# Antibody swaps against a DUF2513 domain-containing protein

The target is a DUF2513 domain-containing protein from Negativicutes.

Target sequence: MKLDYDLIRSLLLMVEEDTDGYINLSVEYFCDKLRTRNHIQIRYHLKYLLDSHFIEGTYTRDAIMDITPLGRNYLDHIRNDTIWNKTKKKLQPLGTVPLTVISQVAASCISSKLGL

Starting antibody Fv, with heavy (HC) and light (LC) chains each numbered sequentially: VH: QVQLTESGPGLVAPSQSLSITCTVSGFSLTNHHIHWVRQPPGKGLEWLVVISPQDQKLYNSALKSRLSISKDNSKSQVFLKMNSLQTDDTAMYYCARTNSKNYWGQGTTLTVSS VL: DIELTQSPATLSVTPGDSVSLSCRASQSVGYRLHWYQQKSHESPRLLIKYENILASGIPSRFSGSGSGTDFTLSINSVETEDFGMYFCQQTGHRQKTFGGGTKLEIK

Co-folded model of the target and the binder:
């Protein structure tokens, strides 16, 4: 399944906002909250984020616990809607790229918004 | 429009139990944490408990033996119970929703006095 | 429990002044530090979440900074509606705790 970068951003925002590092949320919670998304797609992306160490938890116990420093560092580049939209426009001609490239392009967009 | 409203007995004698209700509107309890926080007159804020959308509970450890929380998703209500009330439990009691936007109720005053 | 020490306890200023309020945690709370405003006879109002994210509807004269154990709420050019109590809260540990507060009052 191809990665959906909008879904990754939405899931990271939800994990940061909706967990407290100690009270966890089930995969079903995210599926119910993102009702316009395919449940198989959501489960795939949560597993991707767990396996990539962007979020903490256990897929087998259906428990999403927190965003990690790695996940938050990525999210901090792209959390702003204006920056995210500019980043996506710049990446559109390239198709699928590593998340590190997304972060680098977003950093450029942040510098541009600051007038640098 | 998101709204939280606390309701409780107002005045309770020492050693009795508190039962207060948070009634919510404009959102579902299956999507948001609900916290209880109290504020003694002229003092700061003290966190009491949180209940998650998935009915997980985390209590203030100093009060855990006297606190319980539950909810009824179909009634849009969260219930706080505190046993063995003492005069230093006198406070304003708030319920709050903390994710996405942060919303607080108006609070309900509890006075513990003979 | 994580103790949050707010300083100063009271800050007297004239409208138009810029101020900084301090919150120090006894142990690291990571990024899970939030700032609230409370005016007389009102419920608390979230200003800053996760150390530096401005809450929805909050004027840009408010900003947050810091990390781990040392956090600052800054108000650029205080307005008359800004007077009241300011609390920090940490949610980086199981036991959620608030600071004792800083009173911002007119000089």
């Amino acid at each position: 399944m191809k990665l959906d970068y909008d879904l990754i951003r939405s899931l990271l925002l939800m994990v940061e906002e909706d967990t407290d590092g100690y009270i966890n949320l089930s995969v079903e919670y995210f599926c119910d909250k993102l009702r316009t998304r395919n449940h198989i797609q959501i489960r795939y992306h949560l597993k991707y984020l767990l396996d990539s160490h962007f979020i903490e938890g256990t897929y087998t116990r259906d428990a999403i616990m927190d965003i990690t420093p790695l996940g938050r560092n990525y999210l901090d580049h792209i959390r702003n809607d204006t920056i995210w939209n500019k980043t996506k426009k710049k990446l559109q001609p390239l198709g699928t790229v590593p998340l590190t490239v997304i972060s680098q392009v977003a950093a450029s967009c942040i510098s541009s918004k600051l007038g640098l | 429009q998101v709204q939280l409203t606390e309701s409780g007995p107002g005045l309770v004698a020492p050693s009795q139990s508190l039962s207060i209700t948070c009634t919510v509107s404009g959102f579902s309890l299956t999507n948001h944490h609900i916290h209880w926080v109290r504020q003694p007159p002229g003092k700061g804020l003290e966190w009491l408990v949180v209940i998650s959308p998935q009915d997980q509970k985390l209590y203030n450890s100093a009060l855990k033996s006297r606190l319980s929380i539950s909810k009824d998703n179909s009634k849009s209500q969260v219930f706080l119970k505190m046993n063995s009330l003492q005069t230093d439990d006198t406070a304003m009691y708030y319920c709050a929703r903390t994710n996405s936007k942060n919303y607080w109720g108006q609070g309900t005053t509890l006075t513990v006095s003979s | 429990d994580i103790e949050l020490t707010q300083s100063p306890a009271t800050l007297s200023v004239t409208p138009g002044d810029s101020v900084s309020l301090s919150c120090r945690a006894s142990q690291s709370v990571g990024y899970r530090l939030h700032w609230y405003q409370q005016k007389s006879h009102e419920s608390p109002r979230l200003l800053i979440k996760y150390e530096n994210i401005l809450a929805s509807g909050i004027p840009s004269r408010f900003s947050g900074s810091g990390s781990g154990t040392d956090f600052t709420l800054s108000i650029n050019s205080v307005e008359t509606e800004d007077f009241g109590m300011y609390f920090c809260q940490q949610t980086g540990h199981r036991q959620k705790t608030f600071g004792g507060g800083t009173k911002l009052e007119i000089k």

All structures and binding effects described here are predicted by computation, not measured.

## HC T to V at position 98, LC Y to H at position 50

The predicted binding outlook for this pair is neutral, so the starting design remains the reference, the best design so far. In CDR-H3, HC T98 has no steady contact, and the similarly shaped valine only grazes target D20. In CDR-L2, LC Y50 brushes target R72, whereas histidine hydrogen bonds to target D66. A new hydrogen bond need not bring a net gain.

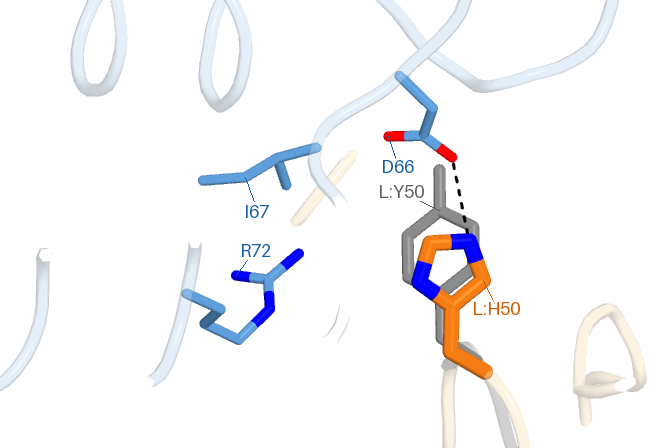
LC Y to H at position 50 near target D66, I67 and R72, with the old side chain gray, the new one orange and target residues blue. The close-ups each come from a single predicted structure, whose polar contacts are dashed; the text counts only contacts that most of the models share.

## LC R to I at position 94, LC K to H at position 96

This mutant's engagement with the target likely fades sharply, and no reliable pose emerges. In the reference, these CDR-L3 residues do little: LC R94 has no steady contact, and LC K96 skims target Y22. Removing two positive charges near an acidic surface may be costly, but the swaps cannot be judged separately.

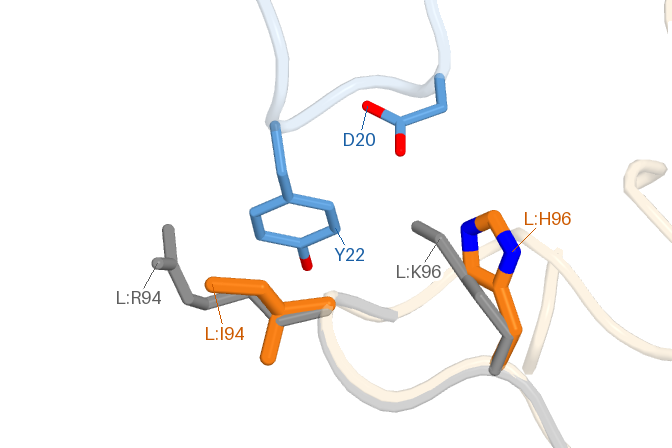
LC R to I at position 94 and K to H at position 96, with target D20 and Y22.

## LC R to L at position 32

Leucine here is expected to weaken binding greatly, leaving no dependable pose. LC R32, in CDR-L1, packs against target D66 and forms a salt bridge with it. Leucine is shorter and uncharged, so the lost ion pair is a plausible cause.

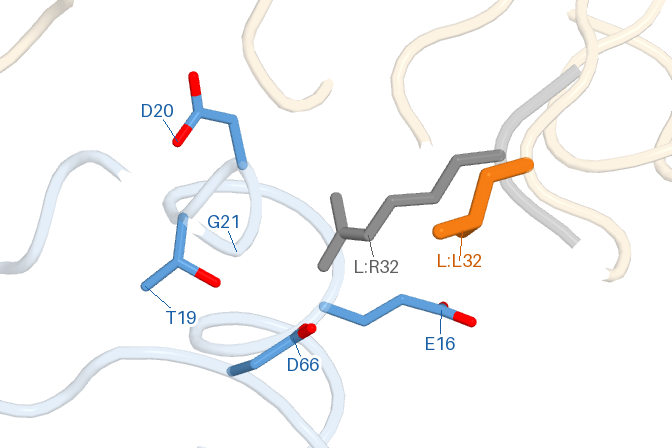
LC R to L at position 32, with target E16, T19, D20 and D66.

## HC S to L at position 52, HC L to H at position 58

With these CDR-H2 swaps, the binder is predicted to be far weaker than the reference, and its placement is uncertain. HC S52 lightly touches target I23, and HC L58 grazes target Y22 and I23. Added bulk at 52 or added polarity at 58 could disturb the fit against this hydrophobic patch.

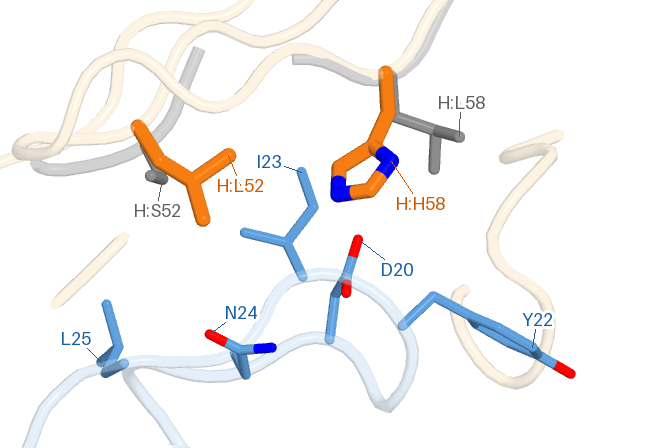
HC S to L at position 52 and L to H at position 58, with target Y22, I23 and L25.

## LC R to Y at position 32

Tyrosine likely makes this a much looser binder, again without a credible pose. It can pack and donate a hydrogen bond, but cannot replace the salt bridge from LC R32 to target D66. Together with the leucine result, this suggests that the position needs arginine's charge and reach.

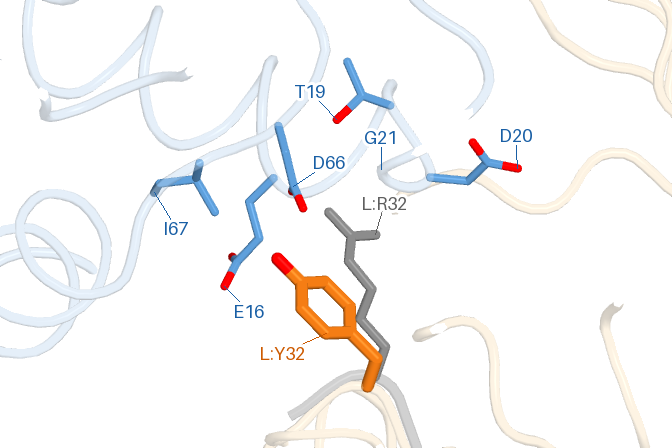
LC R to Y at position 32, with target E16, D20 and D66.

## HC N to L at position 99

Predicted binding improves with leucine, and this mutant becomes the reference. In CDR-H3, HC N99 lies against target E17, whereas leucine packs against target D20 and Y22. HC V50 also gains contact with target Y22, and HC S100 hydrogen bonds to the backbone of target E17. A nonpolar side chain probably suits the tyrosine ring and helps its neighbors settle.

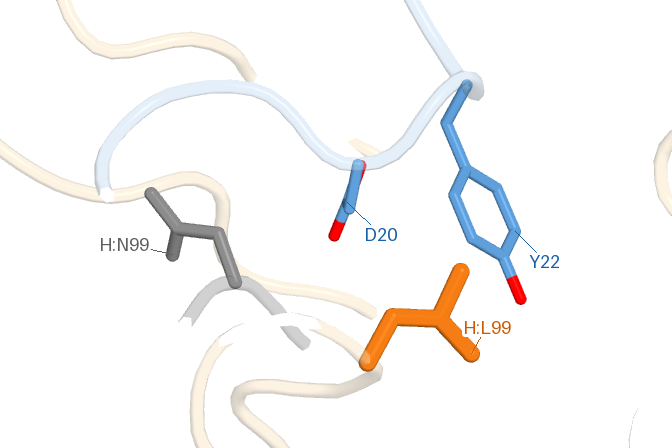
HC N to L at position 99, with target D20 and Y22.

## HC P to V at position 53

The computed outlook for valine is strongly negative. In CDR-H2, both residues pack against target L25 and Y29. HC H35 and W47 gain contacts with target Y22, while HC S100 loses its packing on target E17. These contacts do not explain so large a drop; proline's rigid ring may hold the loop in shape.

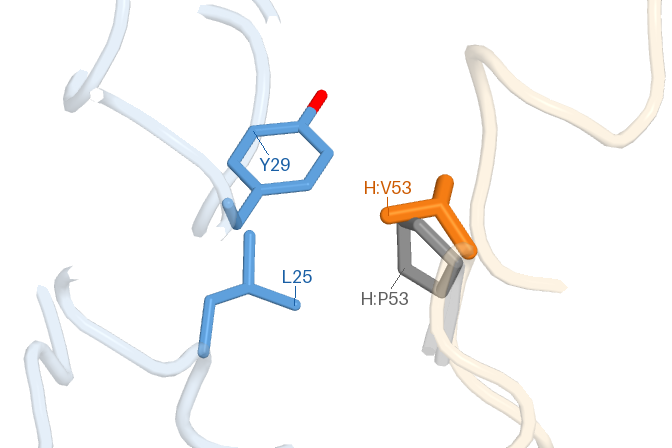
HC P to V at position 53, with target L25 and Y29.

## HC H to Y at position 32, HC T to S at position 98

This mutant's hold on the target likely fades markedly. HC H32, in CDR-H1, packs against target E17, but tyrosine only brushes target K33. Serine loses the light contacts of HC T98 with target D20 and Y22. HC L99 also leaves target D20, HC V50 leaves target Y22, and HC S100 loses its bond to target E17. Either swap could be responsible.

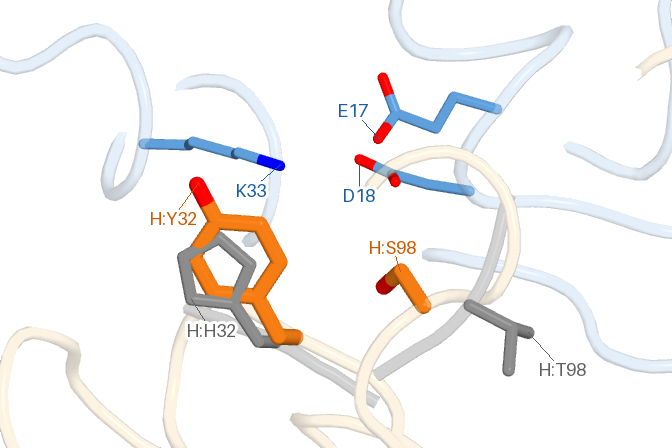
HC H to Y at position 32 and T to S at position 98, with target E17, D18 and K33.

## HC L to D at position 99

Aspartate is expected to weaken binding severely. It gives up leucine's packing against target D20 and Y22 and places a negative charge near target E17, whose backbone bond to HC S100 disappears. Repulsion and lost packing probably act together.

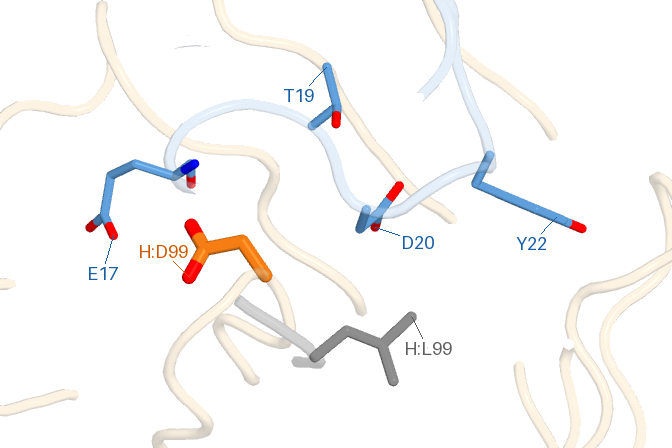
HC L to D at position 99, with target E17, D20 and Y22.

## HC S to N at position 52, HC L to Y at position 99

The binder with this pair is modelled as weaker than the reference. Asparagine packs against target I23, which HC S52 only grazes. Tyrosine abandons leucine's partners, target D20 and Y22, for E17, D18 and K33, hydrogen bonding to the last. The pose shifts, and HC H33 loses target L25. The ring may be too large for leucine's place, although the other swap could contribute.

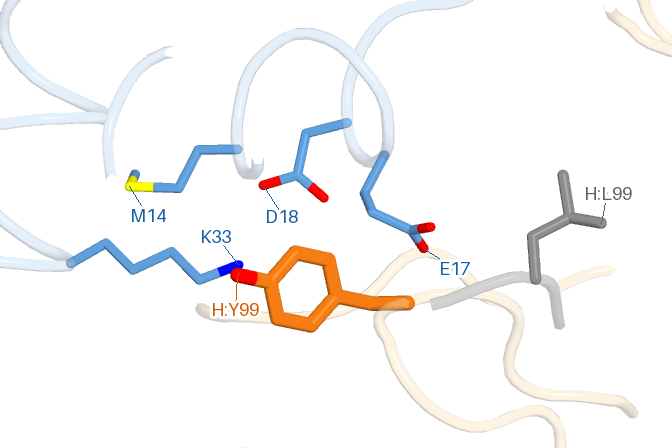
HC L to Y at position 99, with target E17, D18 and K33.

## HC S to Y at position 52, LC Y to M at position 31

These swaps likely make a far looser binder. Tyrosine at HC 52 turns a light touch on target I23 into packing and hydrogen bonds to target D20. In CDR-L1, LC Y31 hydrogen bonds to target E56 and packs against target P69; methionine instead rests on target R72. The pose moves, breaking the bond from HC H33 to the target D18 backbone. Every enlargement of HC S52 has accompanied a predicted loss, though always with a second swap.

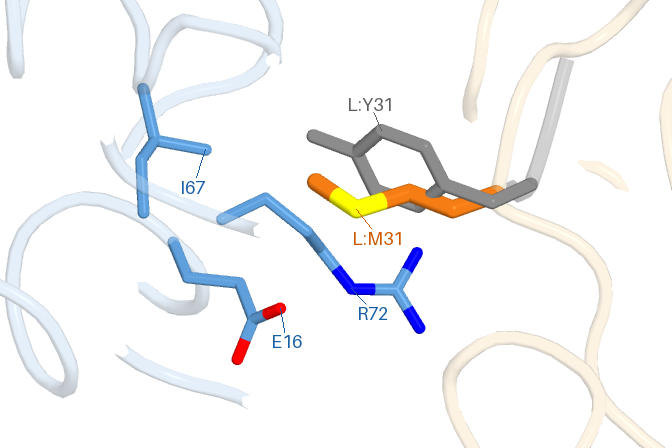
LC Y to M at position 31, with target E16, I67 and R72.

## LC Y to R at position 31

Computed binding worsens greatly with arginine. It forms a salt bridge with target D76, but also lies against the like-charged target R72 and gives up tyrosine's contacts with target E56 and P69. The pose shifts. Since neutral methionine also appears in a poor mutant, losing the aromatic side chain may matter as well as repulsion.

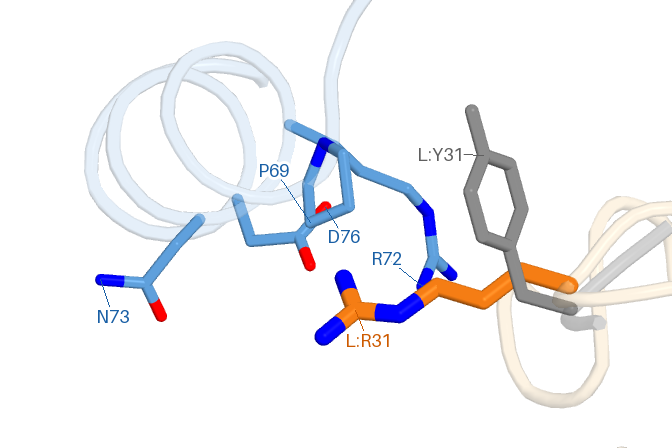
LC Y to R at position 31, with target P69, R72 and D76.

## HC H to Y at position 32, HC Q to K at position 54

The predicted outlook for this pair is strongly negative. Tyrosine loses histidine's contact with target E17. In CDR-H2, HC Q54 packs against target L25 and Y29 and hydrogen bonds to both the side chain and backbone of target S26. Lysine lies against target Y29 and K33 and makes neither bond, a plausible but unisolated cause.

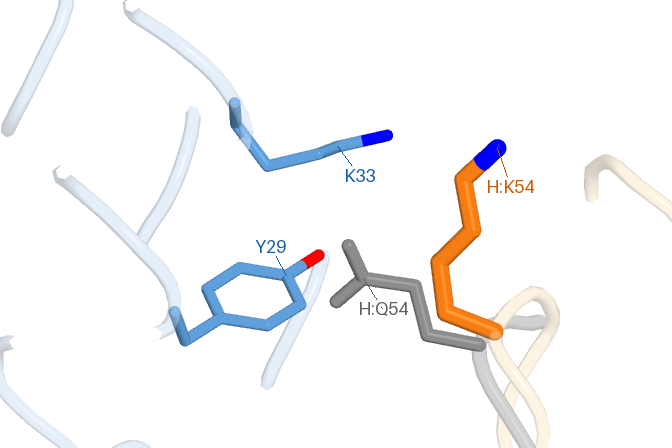
HC Q to K at position 54, with target Y29 and K33.

## HC H to Y at position 32, LC T to Q at position 91

This mutant's engagement likely intensifies, and it becomes the reference, retaining HC L99. Tyrosine again loses histidine's contact with target E17. In CDR-L3, LC T91 packs against target Y22, whereas glutamine merely grazes target D20.

The pose shifts: HC H33 gains packing on target D18 and loses L25, HC V50 leaves target Y22, and HC S100 gains a hydrogen bond to target E17. The benefit seems indirect and cannot be assigned to either swap. It does show that HC Y32 can be tolerated.

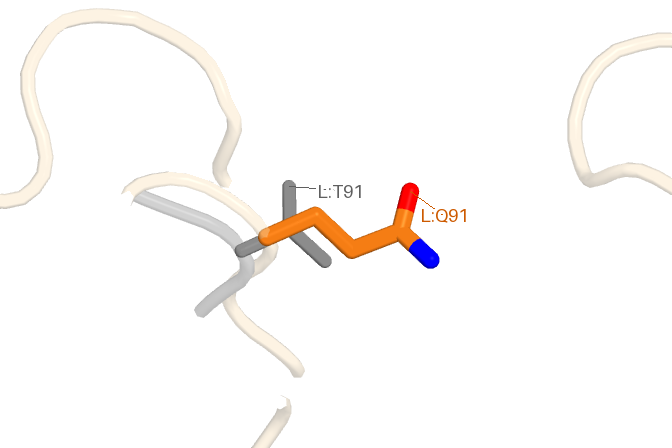
LC T to Q at position 91, with no target residue close enough to be drawn.

## HC N to L at position 31, LC L to R at position 54

These swaps are expected to leave binding about unchanged, so the reference stays. In CDR-H1, HC N31 hydrogen bonds through its backbone to target Y29 and K33. Leucine keeps those bonds and adds packing against target D32 and K33. Neither residue at LC 54, in CDR-L2, steadily contacts the target.

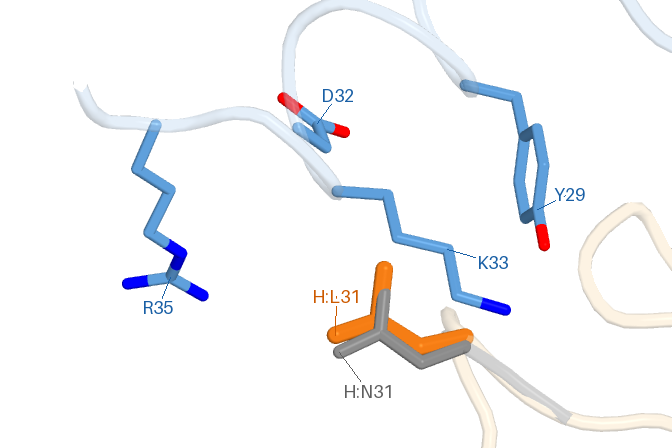
HC N to L at position 31, with target Y29, D32 and K33.

## HC T to S at position 98

With serine, the binder is predicted to be far weaker than the reference. Both residues graze target E17, serine also skims target D20, and HC K101 gains contact with target E17. The contacts do not explain the loss. Valine was tolerated in an earlier pair and both serine mutants fare badly, so a branched side chain may support CDR-H3.

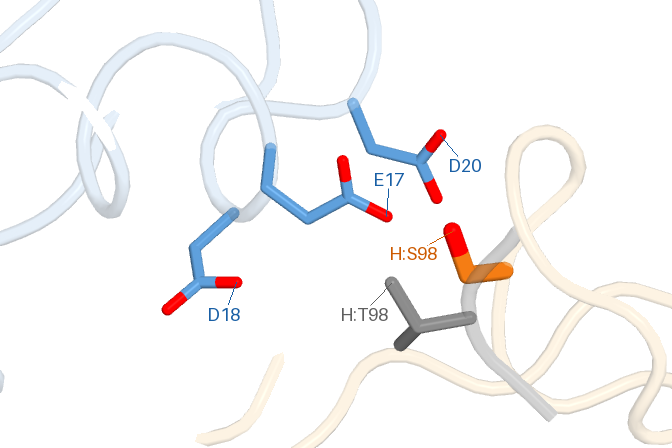
HC T to S at position 98, with target E17, D18 and D20.

## HC N to L at position 31

On its own, leucine likely makes the binder neither tighter nor looser, and it is not kept. The backbone bonds to target Y29 and K33 persist, presumably because they do not depend on the side chain. Extra packing against the charged target D32 and K33 seems worth little.

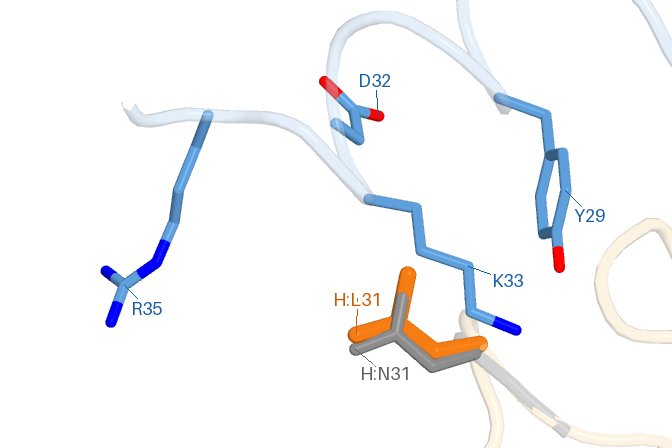
The single swap HC N to L at position 31, with target Y29, D32 and K33.

## HC Q to L at position 54

Modelled binding worsens steeply with leucine. It preserves glutamine's packing against target L25 but loses both hydrogen bonds to target S26. Lysine loses them too, which suggests that the amide, able to both donate and accept, is what this position needs.

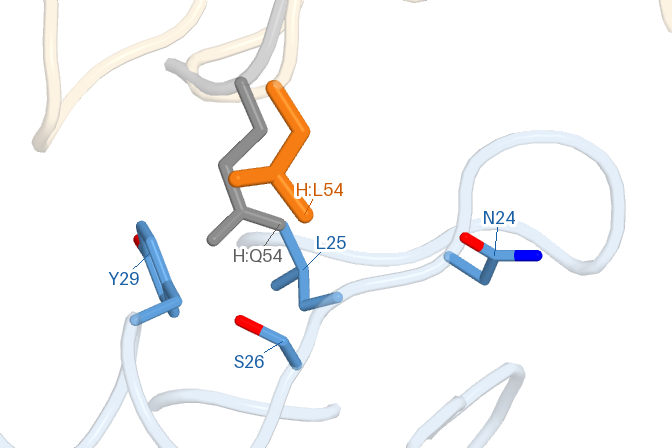
HC Q to L at position 54, with target L25, S26 and Y29.

## The resulting design

The best design carries HC N to L at position 99, HC H to Y at position 32 and LC T to Q at position 91. It is predicted to bind far better than the start, with a confidently modelled interface.

Final sequence: VH: QVQLTESGPGLVAPSQSLSITCTVSGFSLTNYHIHWVRQPPGKGLEWLVVISPQDQKLYNSALKSRLSISKDNSKSQVFLKMNSLQTDDTAMYYCARTLSKNYWGQGTTLTVSS VL: DIELTQSPATLSVTPGDSVSLSCRASQSVGYRLHWYQQKSHESPRLLIKYENILASGIPSRFSGSGSGTDFTLSINSVETEDFGMYFCQQQGHRQKTFGGGTKLEIK

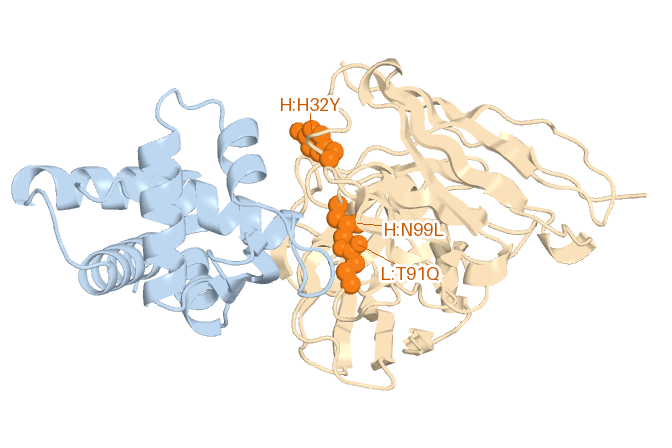
The whole final complex, with the target pale blue, the binder pale orange and side chains that differ from the start as orange spheres.

## What the predictions favor

The predictions favor positive charge facing the target's acidic residues. In the final model, LC R32 pairs with target D66 and hydrogen bonds to the backbone of target E16 and T19, while LC K96 pairs with target D20.

Along target I23 to Y29, they favor close packing and precise hydrogen bonds. HC H33, V50, Q56 and L58 surround target I23, HC P53 meets target Y29, and HC Q54 bonds to target S26. HC H33 also holds the target D18 backbone, and HC S100 bonds to target E17.

They also favor tyrosine at LC 31, a branched residue at HC 98 and leucine at HC 99, although the last two are not among the final model's main contacts. They disfavor negative charge near target E17, added positive charge beside target R72 and, less certainly, bulk at HC 52. New contacts seldom compensate for disturbing these features.